# A minibinder against a Planctomycetota hydrolase

The most distinctive residue at this site on the target, a hydrolase from Planctomycetota, is a glycine in the loop just after a helix. With no side chain in the way, its backbone lies open to a partner, here a 66-residue helical minibinder. All structures and outcomes below are computed, so the effects are plausible predictions that no experiment has checked.

Target sequence: MADVLGKLRPETAALLVIDVQDRLLPAISEAEQRVEYIRRMIEAAKVLQVPILATEQYPAGLGRTCETIQSCLEGITYIEKMSFSACEQRLIDRLAELDRSQIIVVGIEAHVCVQQTTLDLLRMGYAVYVCTDAVGSRRTLDAAVAFERMRQAGAIVTTTESVTFELLGRAGTEAFKKILPIVK

Starting binder: DTEKYDRILRRKMERFRRIYREYGDTPGGKKELYRIARQIYFLYMRNLSSELGKKYMEEIMRDLGI

The two are predicted to dock like this:
């Protein structure tokens, strides 16, 4: 029902965290700020009971998910991949099992894994929300062009705070009280 | 395996039929119906031996006029 109305809802959404890895991050423009907004989005998803999926590209060569993000994803099994798009058999199966129509995307790099995954998700029939403050690239031009391409393809190009408050929907709840310290 | 895919297909098709019945003539309903149709299509393409997937794709194409 919420997805028919075009509203982002906790019961129809899932969060996909793409490749936030130790060996990739040092090259990313404003990497610390990207990681902080990714962390905030993960914490908000946990409060709002939005399922979280996470991927790692070639972890033997690119390392594991960074400590900051690993700490907020305790108990998760990372989907390891060698292709740039995360839409391989394991992720596709997991998404089908979750039966969630709205995918919130954070991670790196905007113009490689994030873009290719977003385009594949759109082709597969998902609504895709790309959080620009939680998505980054080595060069800011590559990220900017990637966001334009994803928007043209039908992705909703947005921010973590906008997504968080849309999922929350109203003030004055226990969830609202838990969300406020996350977004400040 | 086939039983896992069929279970997922049944859930998606139940949602398709409900939206078709309740919202099928609205722009938001049509948009969601096409999204579910694409999801079922891609599941079927990954398990082409599924008789249920084939049956559902035929029903969807009739309902959507494609």
């Amino acid at each position: 029902m919420a997805d028919v109305l075009g509203k982002l809802r906790p019961e129809t959404a899932a969060l996909l965290v793409i490749d936030v890895q130790d060996r990739l991050l040092p090259a990313i423009s404003e990497a610390e700020q990207r990681v902080e907004y990714i962390r905030r989005m993960i914490e908000a998803a946990k409060v709002l009971q939005v399922p979280i999926l996470a991927t790692e590209q070639y972890p033997a060569g690119l390392g594991r998910t960074c400590e900051t993000i690993q700490s907020c994803l305790e108990g998760i099994t990372y989907i390891e991949k060698m292709s740039f798009s995360a839409c391989e058999q394991r992720l596709i199966d997991r998404l089908a099992e979750l039966d969630r129509s709205q995918i919130i995307v954070v991670g790196i790099e905007a113009h490689v894994c994030v873009q290719q995954t977003t385009l594949d998700l759109l082709r597969m029939g998902y609504a895709v929300y790309v959080c620009t403050d939680a998505v980054g690239s080595r060069r800011t031009l590559d990220a900017a062009v990637a966001f334009e391409r994803m928007r043209q393809a039908g992705a909703i190009v947005t921010t973590t705070e906008s997504v968080t408050f849309e999922l929350l929907g109203r003030a004055g709840t226990e969830a609202f009280k838990k969300i406020l310290p996350i977004v400040k | 395996d086939t039983e896992k895919y069929d279970r997922i297909l049944r859930r998606k098709m139940e949602r398709f039929r409900r939206i078709y019945r309740e919202y099928g003539d609205t722009p938001g309903g049509k948009k969601e119906l096409y999204r579910i149709a694409r999801q079922i299509y891609f599941l079927y393409m990954r398990n082409l031996s599924s008789e249920l997937g084939k049956k559902y794709m035929e029903e969807i194409m009739r309902d959507l006029g494609i």

At the start, the binder's second helix crosses that glycine, Gly125, and the neighbouring Arg123 and Met124. Its first helix runs along the target's Gln89 to Asp99 stretch, and both helices reach the target's N-terminus. Each mutant carries swaps in the binder and is compared with the working design, the best one so far.

## p.Phe42Tyr

This swap in the second helix is predicted to be tolerated, with no real gain or loss. Either ring lies against the target's Arg123 and Met124, and the hydroxyl finds no new partner, while binder Arg35 slips off target Ala127. The working design keeps Phe42.

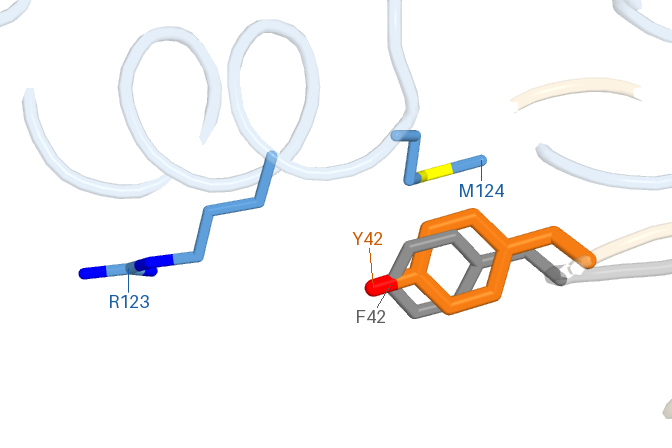
The p.Phe42Tyr swap beside target Arg123 and Met124, with the old side chain gray, the new one orange and target residues blue. Dashes in these pictures mark polar contacts in a single prediction; a bond that most other predictions lack is treated as absent in the text.

## p.Arg18Lys/p.Gln39Arg/p.Arg46Tyr

Together these swaps are predicted to stabilize the complex, and all are carried forward. Arg39 keeps the glutamine's hydrogen bonds to the backbone of target Met124 and Gly125, and its longer side chain also reaches Ser101 and Tyr126. Lys18 settles against target Met1, which the arginine only grazed, and Tyr46 takes over the contact with target Ile92. The broader reach of Arg39 is an attractive explanation, but the credit cannot be divided.

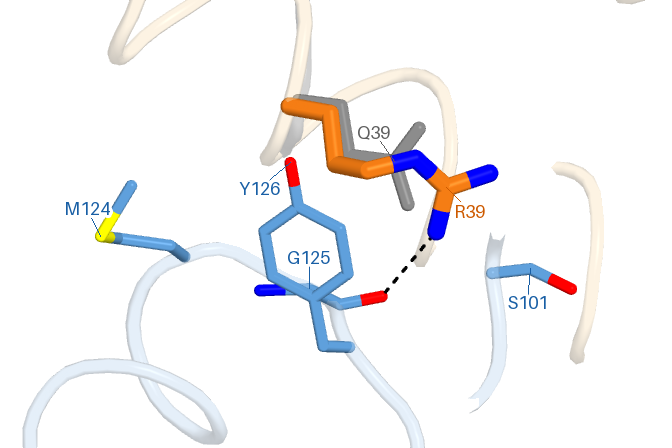
The p.Gln39Arg swap with target Ser101, Met124, Gly125 and Tyr126.

## p.Arg15Glu/p.Arg35Lys

This pair is predicted to be damaging and is dropped. The mutant cannot be placed reliably on the target, so only the old contacts offer clues. Arg15 lay against target Met1 and formed a salt bridge with Asp3, which a glutamate would probably repel. Arg35 covered target Gly125 and Ala127, and either swap could be responsible.

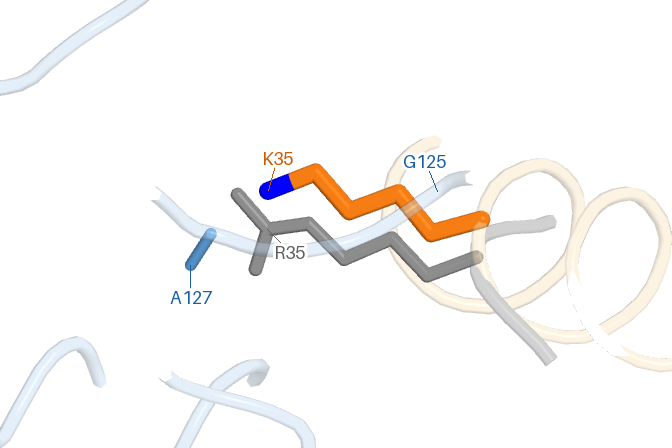
The p.Arg35Lys swap with target Gly125 and Ala127.

## p.Arg11Lys/p.Phe42Met/p.Asn47Lys

The model predicts that this combination destabilizes the complex, so it is set aside. Again the binding position is uncertain. Arg11 had paired with target Asp99 and hydrogen-bonded to the backbone of Ala96 and Glu97, a network that lysine may struggle to span. Met42 gives up the ring against target Arg123 and Met124, whereas Asn47 had only brushed target Gln89.

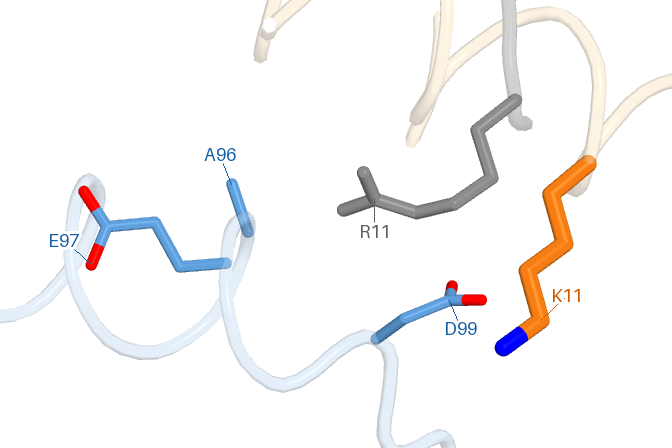
The p.Arg11Lys swap with target Ala96, Glu97 and Asp99.

## p.Phe42Ile

Isoleucine here is predicted to be damaging, and Phe42 stays. The new side chain still meets target Met124 but no longer reaches Arg123, and binder residue 39 loses its main-chain hydrogen bond to Met124. Hydrophobicity alone seems insufficient: a flat ring probably bridges the two target residues better than a short, branched group.

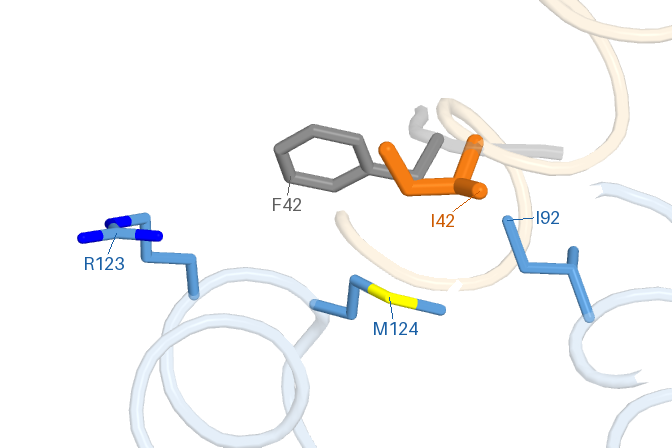
The p.Phe42Ile swap with target Ile92, Arg123 and Met124.

## p.Arg38Lys/p.Phe42Tyr

These swaps are predicted to be advantageous and join the working design. Lys38 rests on target Gly125 as the arginine did, and Tyr42 keeps Arg123 and Met124. Binder Glu32 comes away from target Asp3, perhaps easing repulsion between the acids. Since tyrosine alone made no difference earlier, the gain may come from lysine or from the combination.

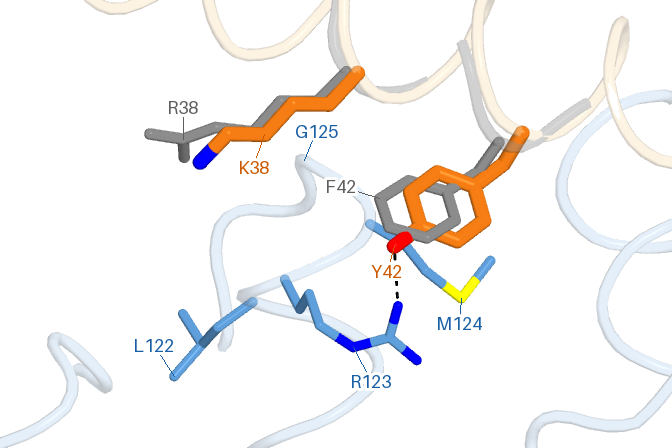
The p.Arg38Lys and p.Phe42Tyr swaps with target Leu122, Arg123, Met124 and Gly125.

## p.Arg39Ala

Trimming this side chain is predicted to destabilize the complex, so Arg39 is retained. Alanine hardly reaches target Met124 and Gly125, and loses Ser101 and Tyr126 altogether. Even the main-chain hydrogen bond goes, although alanine could in principle make it. The long side chain therefore appears to hold the helix against the loop.

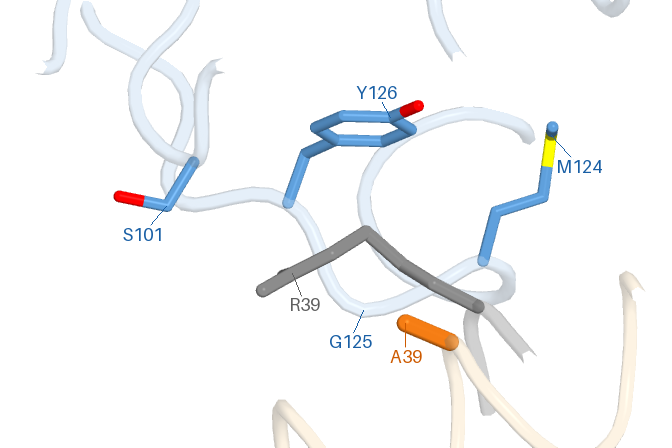
The p.Arg39Ala swap with target Ser101, Met124, Gly125 and Tyr126.

## p.Lys38Val

Valine is predicted to be severely damaging and is not kept. It adds target Met124 to the existing Gly125 contact, but binder Arg39 loses its main-chain bond to Met124, and binder Glu32 returns to target Asp3. A beta-branched residue, less comfortable in a helix than lysine or arginine, may disturb the fit next door.

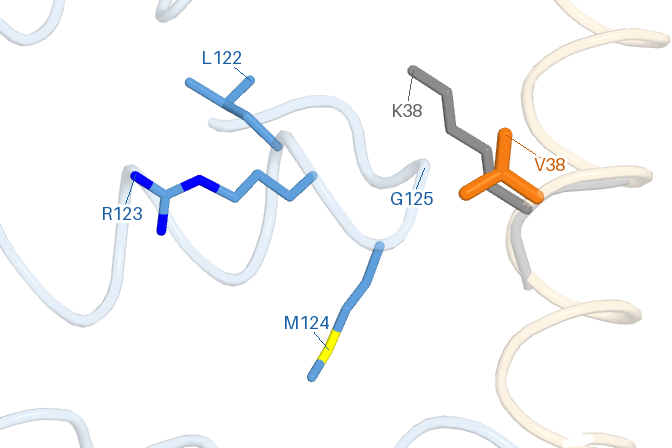
The p.Lys38Val swap with target Leu122, Arg123, Met124 and Gly125.

## p.Arg35Lys/p.Tyr42Phe

This mutant is predicted to destabilize the complex strongly, leaving the working design unchanged. Lys35 keeps target Gly125 but falls short of Ala127, while Phe42 keeps Met124 and loses Arg123. Phenylalanine served about as well as tyrosine earlier, which points toward position 35 without proving it.

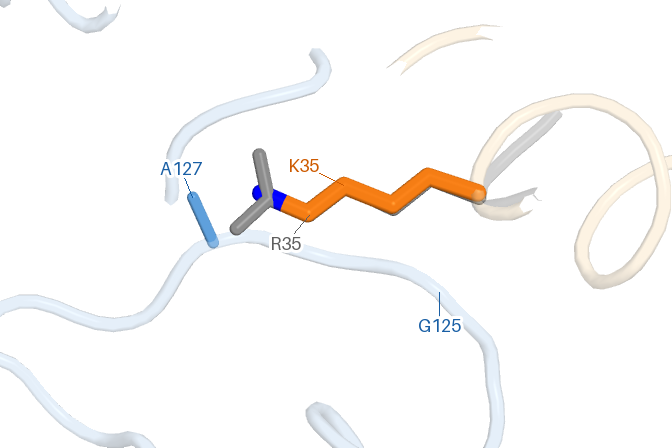
The p.Arg35Lys swap with target Gly125 and Ala127.

## p.Arg15His/p.Gly29Asn

The prediction for this pair is damaging, and neither swap is adopted. Where Gly29 scarcely met target Val4, asparagine lies against Asp3 and Val4 and hydrogen-bonds to the backbone of Ala2 and Val4. However, His15 gives up the arginine's Asp3 salt bridge, and binder positions 15, 19 and 23 all leave target Met1. The new bonds apparently do not compensate.

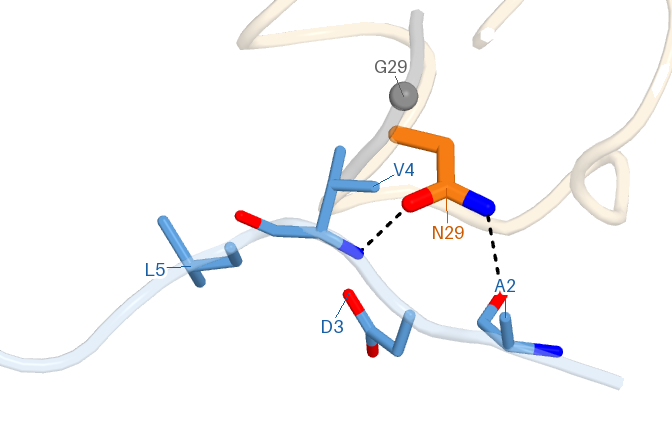
The p.Gly29Asn swap with target Ala2, Asp3, Val4 and Leu5.

## p.Ser49Asp

Aspartate in this binder loop is predicted to stabilize the complex and is carried forward. Neither residue makes a lasting contact with the target, so any effect is presumably indirect. The first helix shifts: Tyr5 trades a hydrogen bond to target Asp93 for packing against Ala96 and Glu97, and Arg15 gains a salt bridge with target Asp99. The contacts do not reveal why.

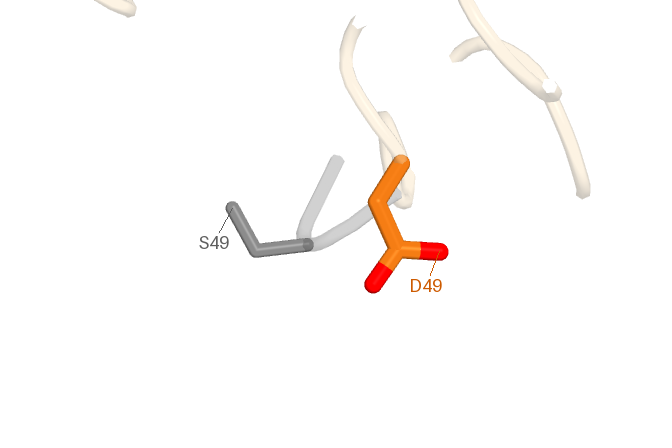
The p.Ser49Asp swap, with the old binder laid onto the new pose and no target residue close enough to draw.

## p.Ile19Phe

This swap is predicted to be highly damaging, so Ile19 stays. Isoleucine touched both Met1 and Val4 of the target, but phenylalanine keeps only Val4. Farther along the helix, binder Tyr5 leaves target Ala96 and Glu97 while Ile8 and Lys12 move onto Ala96. The bulkier ring may push the first helix out of position.

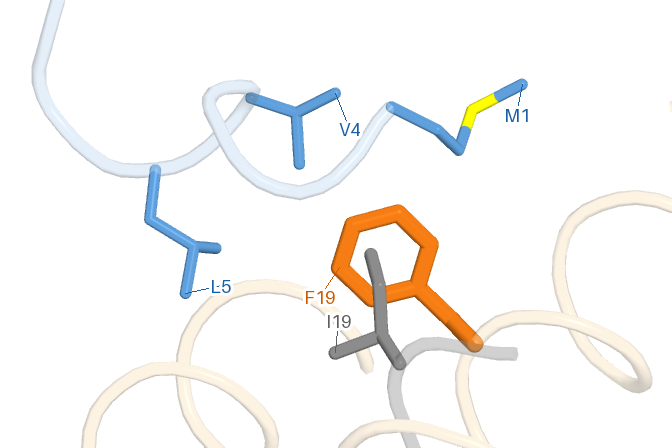
The p.Ile19Phe swap with target Met1, Val4 and Leu5.

## p.Lys12Met/p.Tyr23His

The two swaps are predicted to be advantageous, and both enter the working design. Met12 surrenders the lysine's salt bridge with target Asp99, and His23 sits against target Met1 where tyrosine sat against Val4. Binder Arg11 and Arg15 also pair with Asp99, so the lysine may have been redundant. The contacts do not otherwise explain the gain.

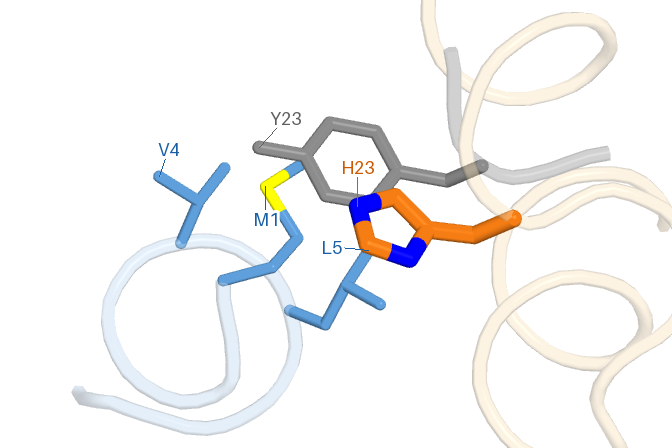
The p.Tyr23His swap with target Met1, Val4 and Leu5.

## p.Glu32Asp/p.Tyr42Gly/p.Tyr44Lys

This set is predicted to destabilize the complex markedly and is discarded. Asp32 gains packing and a backbone hydrogen bond at target Val4, where glutamate had no stable contact. But Gly42 all but abandons target Arg123 and Met124, and Lys44 loses the tyrosine's packing and backbone hydrogen bond at target Ala96. Removing the rings is the likely cost, and glycine may also loosen the helix.

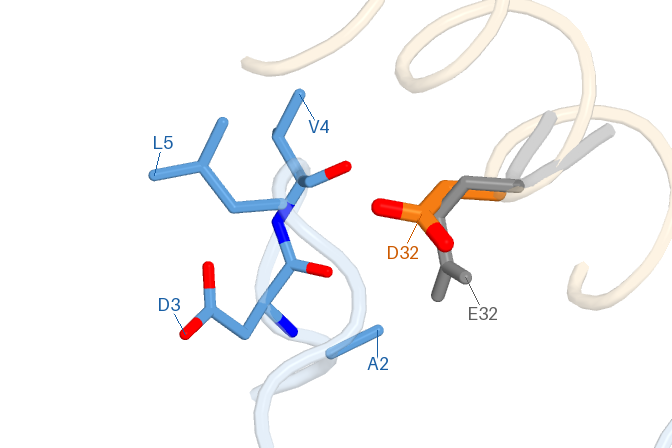
The p.Glu32Asp swap with target Ala2, Asp3, Val4 and Leu5.

## p.Arg11Lys/p.Ile19Val/p.Arg35Lys

Although chemically conservative, these swaps are predicted to be very damaging, and none is kept. Lys11 touches target Asp99 without the salt bridge, and Lys35 again misses target Ala127. Position 19 merely exchanges a glancing contact with target Met1 for one with Val4. The arginines' extra reach probably matters, though neither is tested alone.

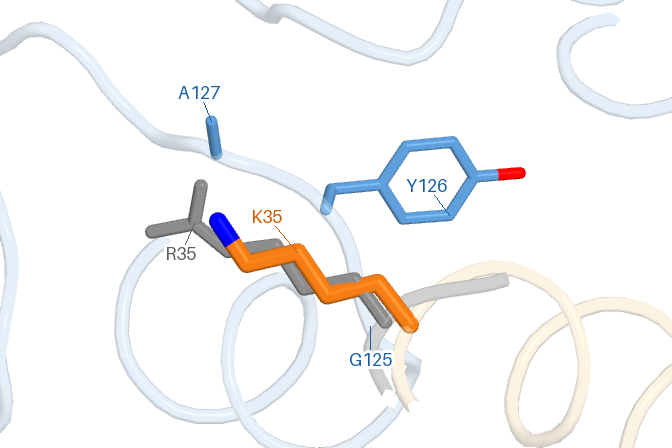
The p.Arg35Lys swap with target Gly125, Tyr126 and Ala127.

## p.Arg11Leu/p.Arg15Val/p.Arg35Phe

Strong destabilization of the complex is predicted for this mutant, which is also dropped. No dependable placement emerges. Leucine and valine cannot replace the arginines' salt bridges with target Asp99, and phenylalanine may fit poorly over Gly125 and Ala127.

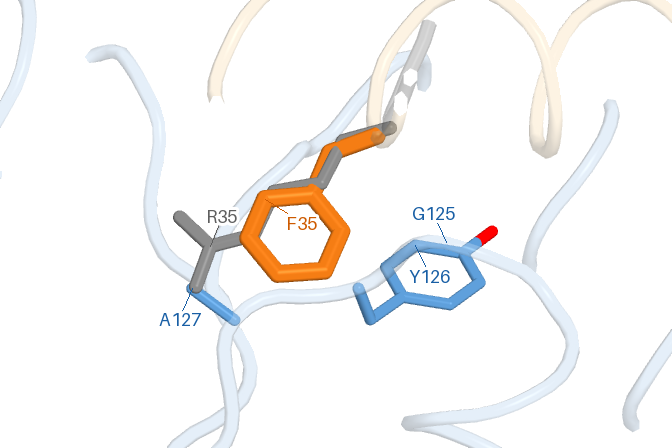
The p.Arg35Phe swap with target Gly125, Tyr126 and Ala127, the mutant laid onto the earlier design's pose.

## The resulting design

The best design carries p.Lys12Met/p.Arg18Lys/p.Tyr23His/p.Arg38Lys/p.Gln39Arg/p.Phe42Tyr/p.Arg46Tyr/p.Ser49Asp. It is predicted to form a much more stable complex than the starting binder, with a confidently modelled interface.

Final binder: DTEKYDRILRRMMERFRKIYREHGDTPGGKKELYRIAKRIYYLYMYNLDSELGKKYMEEIMRDLGI

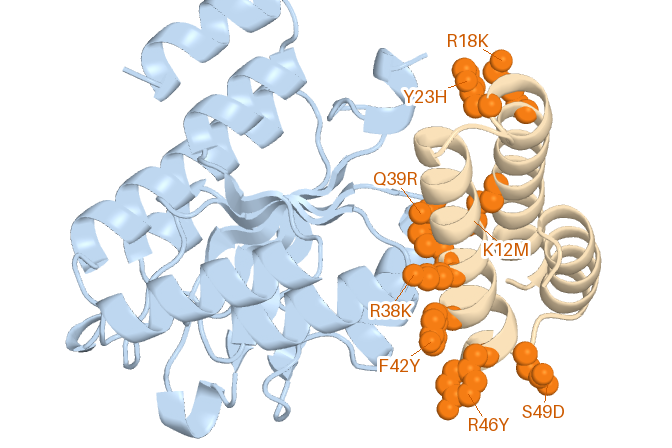
The whole final complex, with the target pale blue, the binder pale orange and side chains that differ from the start as orange spheres.

## What this target wants

Around target Gly125, the predictions favor long, basic side chains: arginine at binder position 39 to span the loop, lysine at 38, and arginine at 35 to reach Ala127. Position 42 prefers an aromatic ring against target Arg123 and Met124. Target Asp99 is best met by arginines at 11 and 15, although the evidence for these and for position 35 comes only from combined swaps.

In the final model, binder Tyr5, Ile8, Leu43 and Tyr44 cover the target's Ala96 and Glu97 patch, while Asn47 hydrogen-bonds to target Gln89 and Asp93. His23 meets target Met1, and Asp49 appears to help from outside the interface.

The predictions argue against alanine at 39, beta-branched residues at 38 or 42, phenylalanine at 19, and replacing the arginines at 11, 15 and 35, even with lysine at 11 or 35. New hydrogen bonds to the target's N-terminus do not rescue the mutants that give up established contacts elsewhere.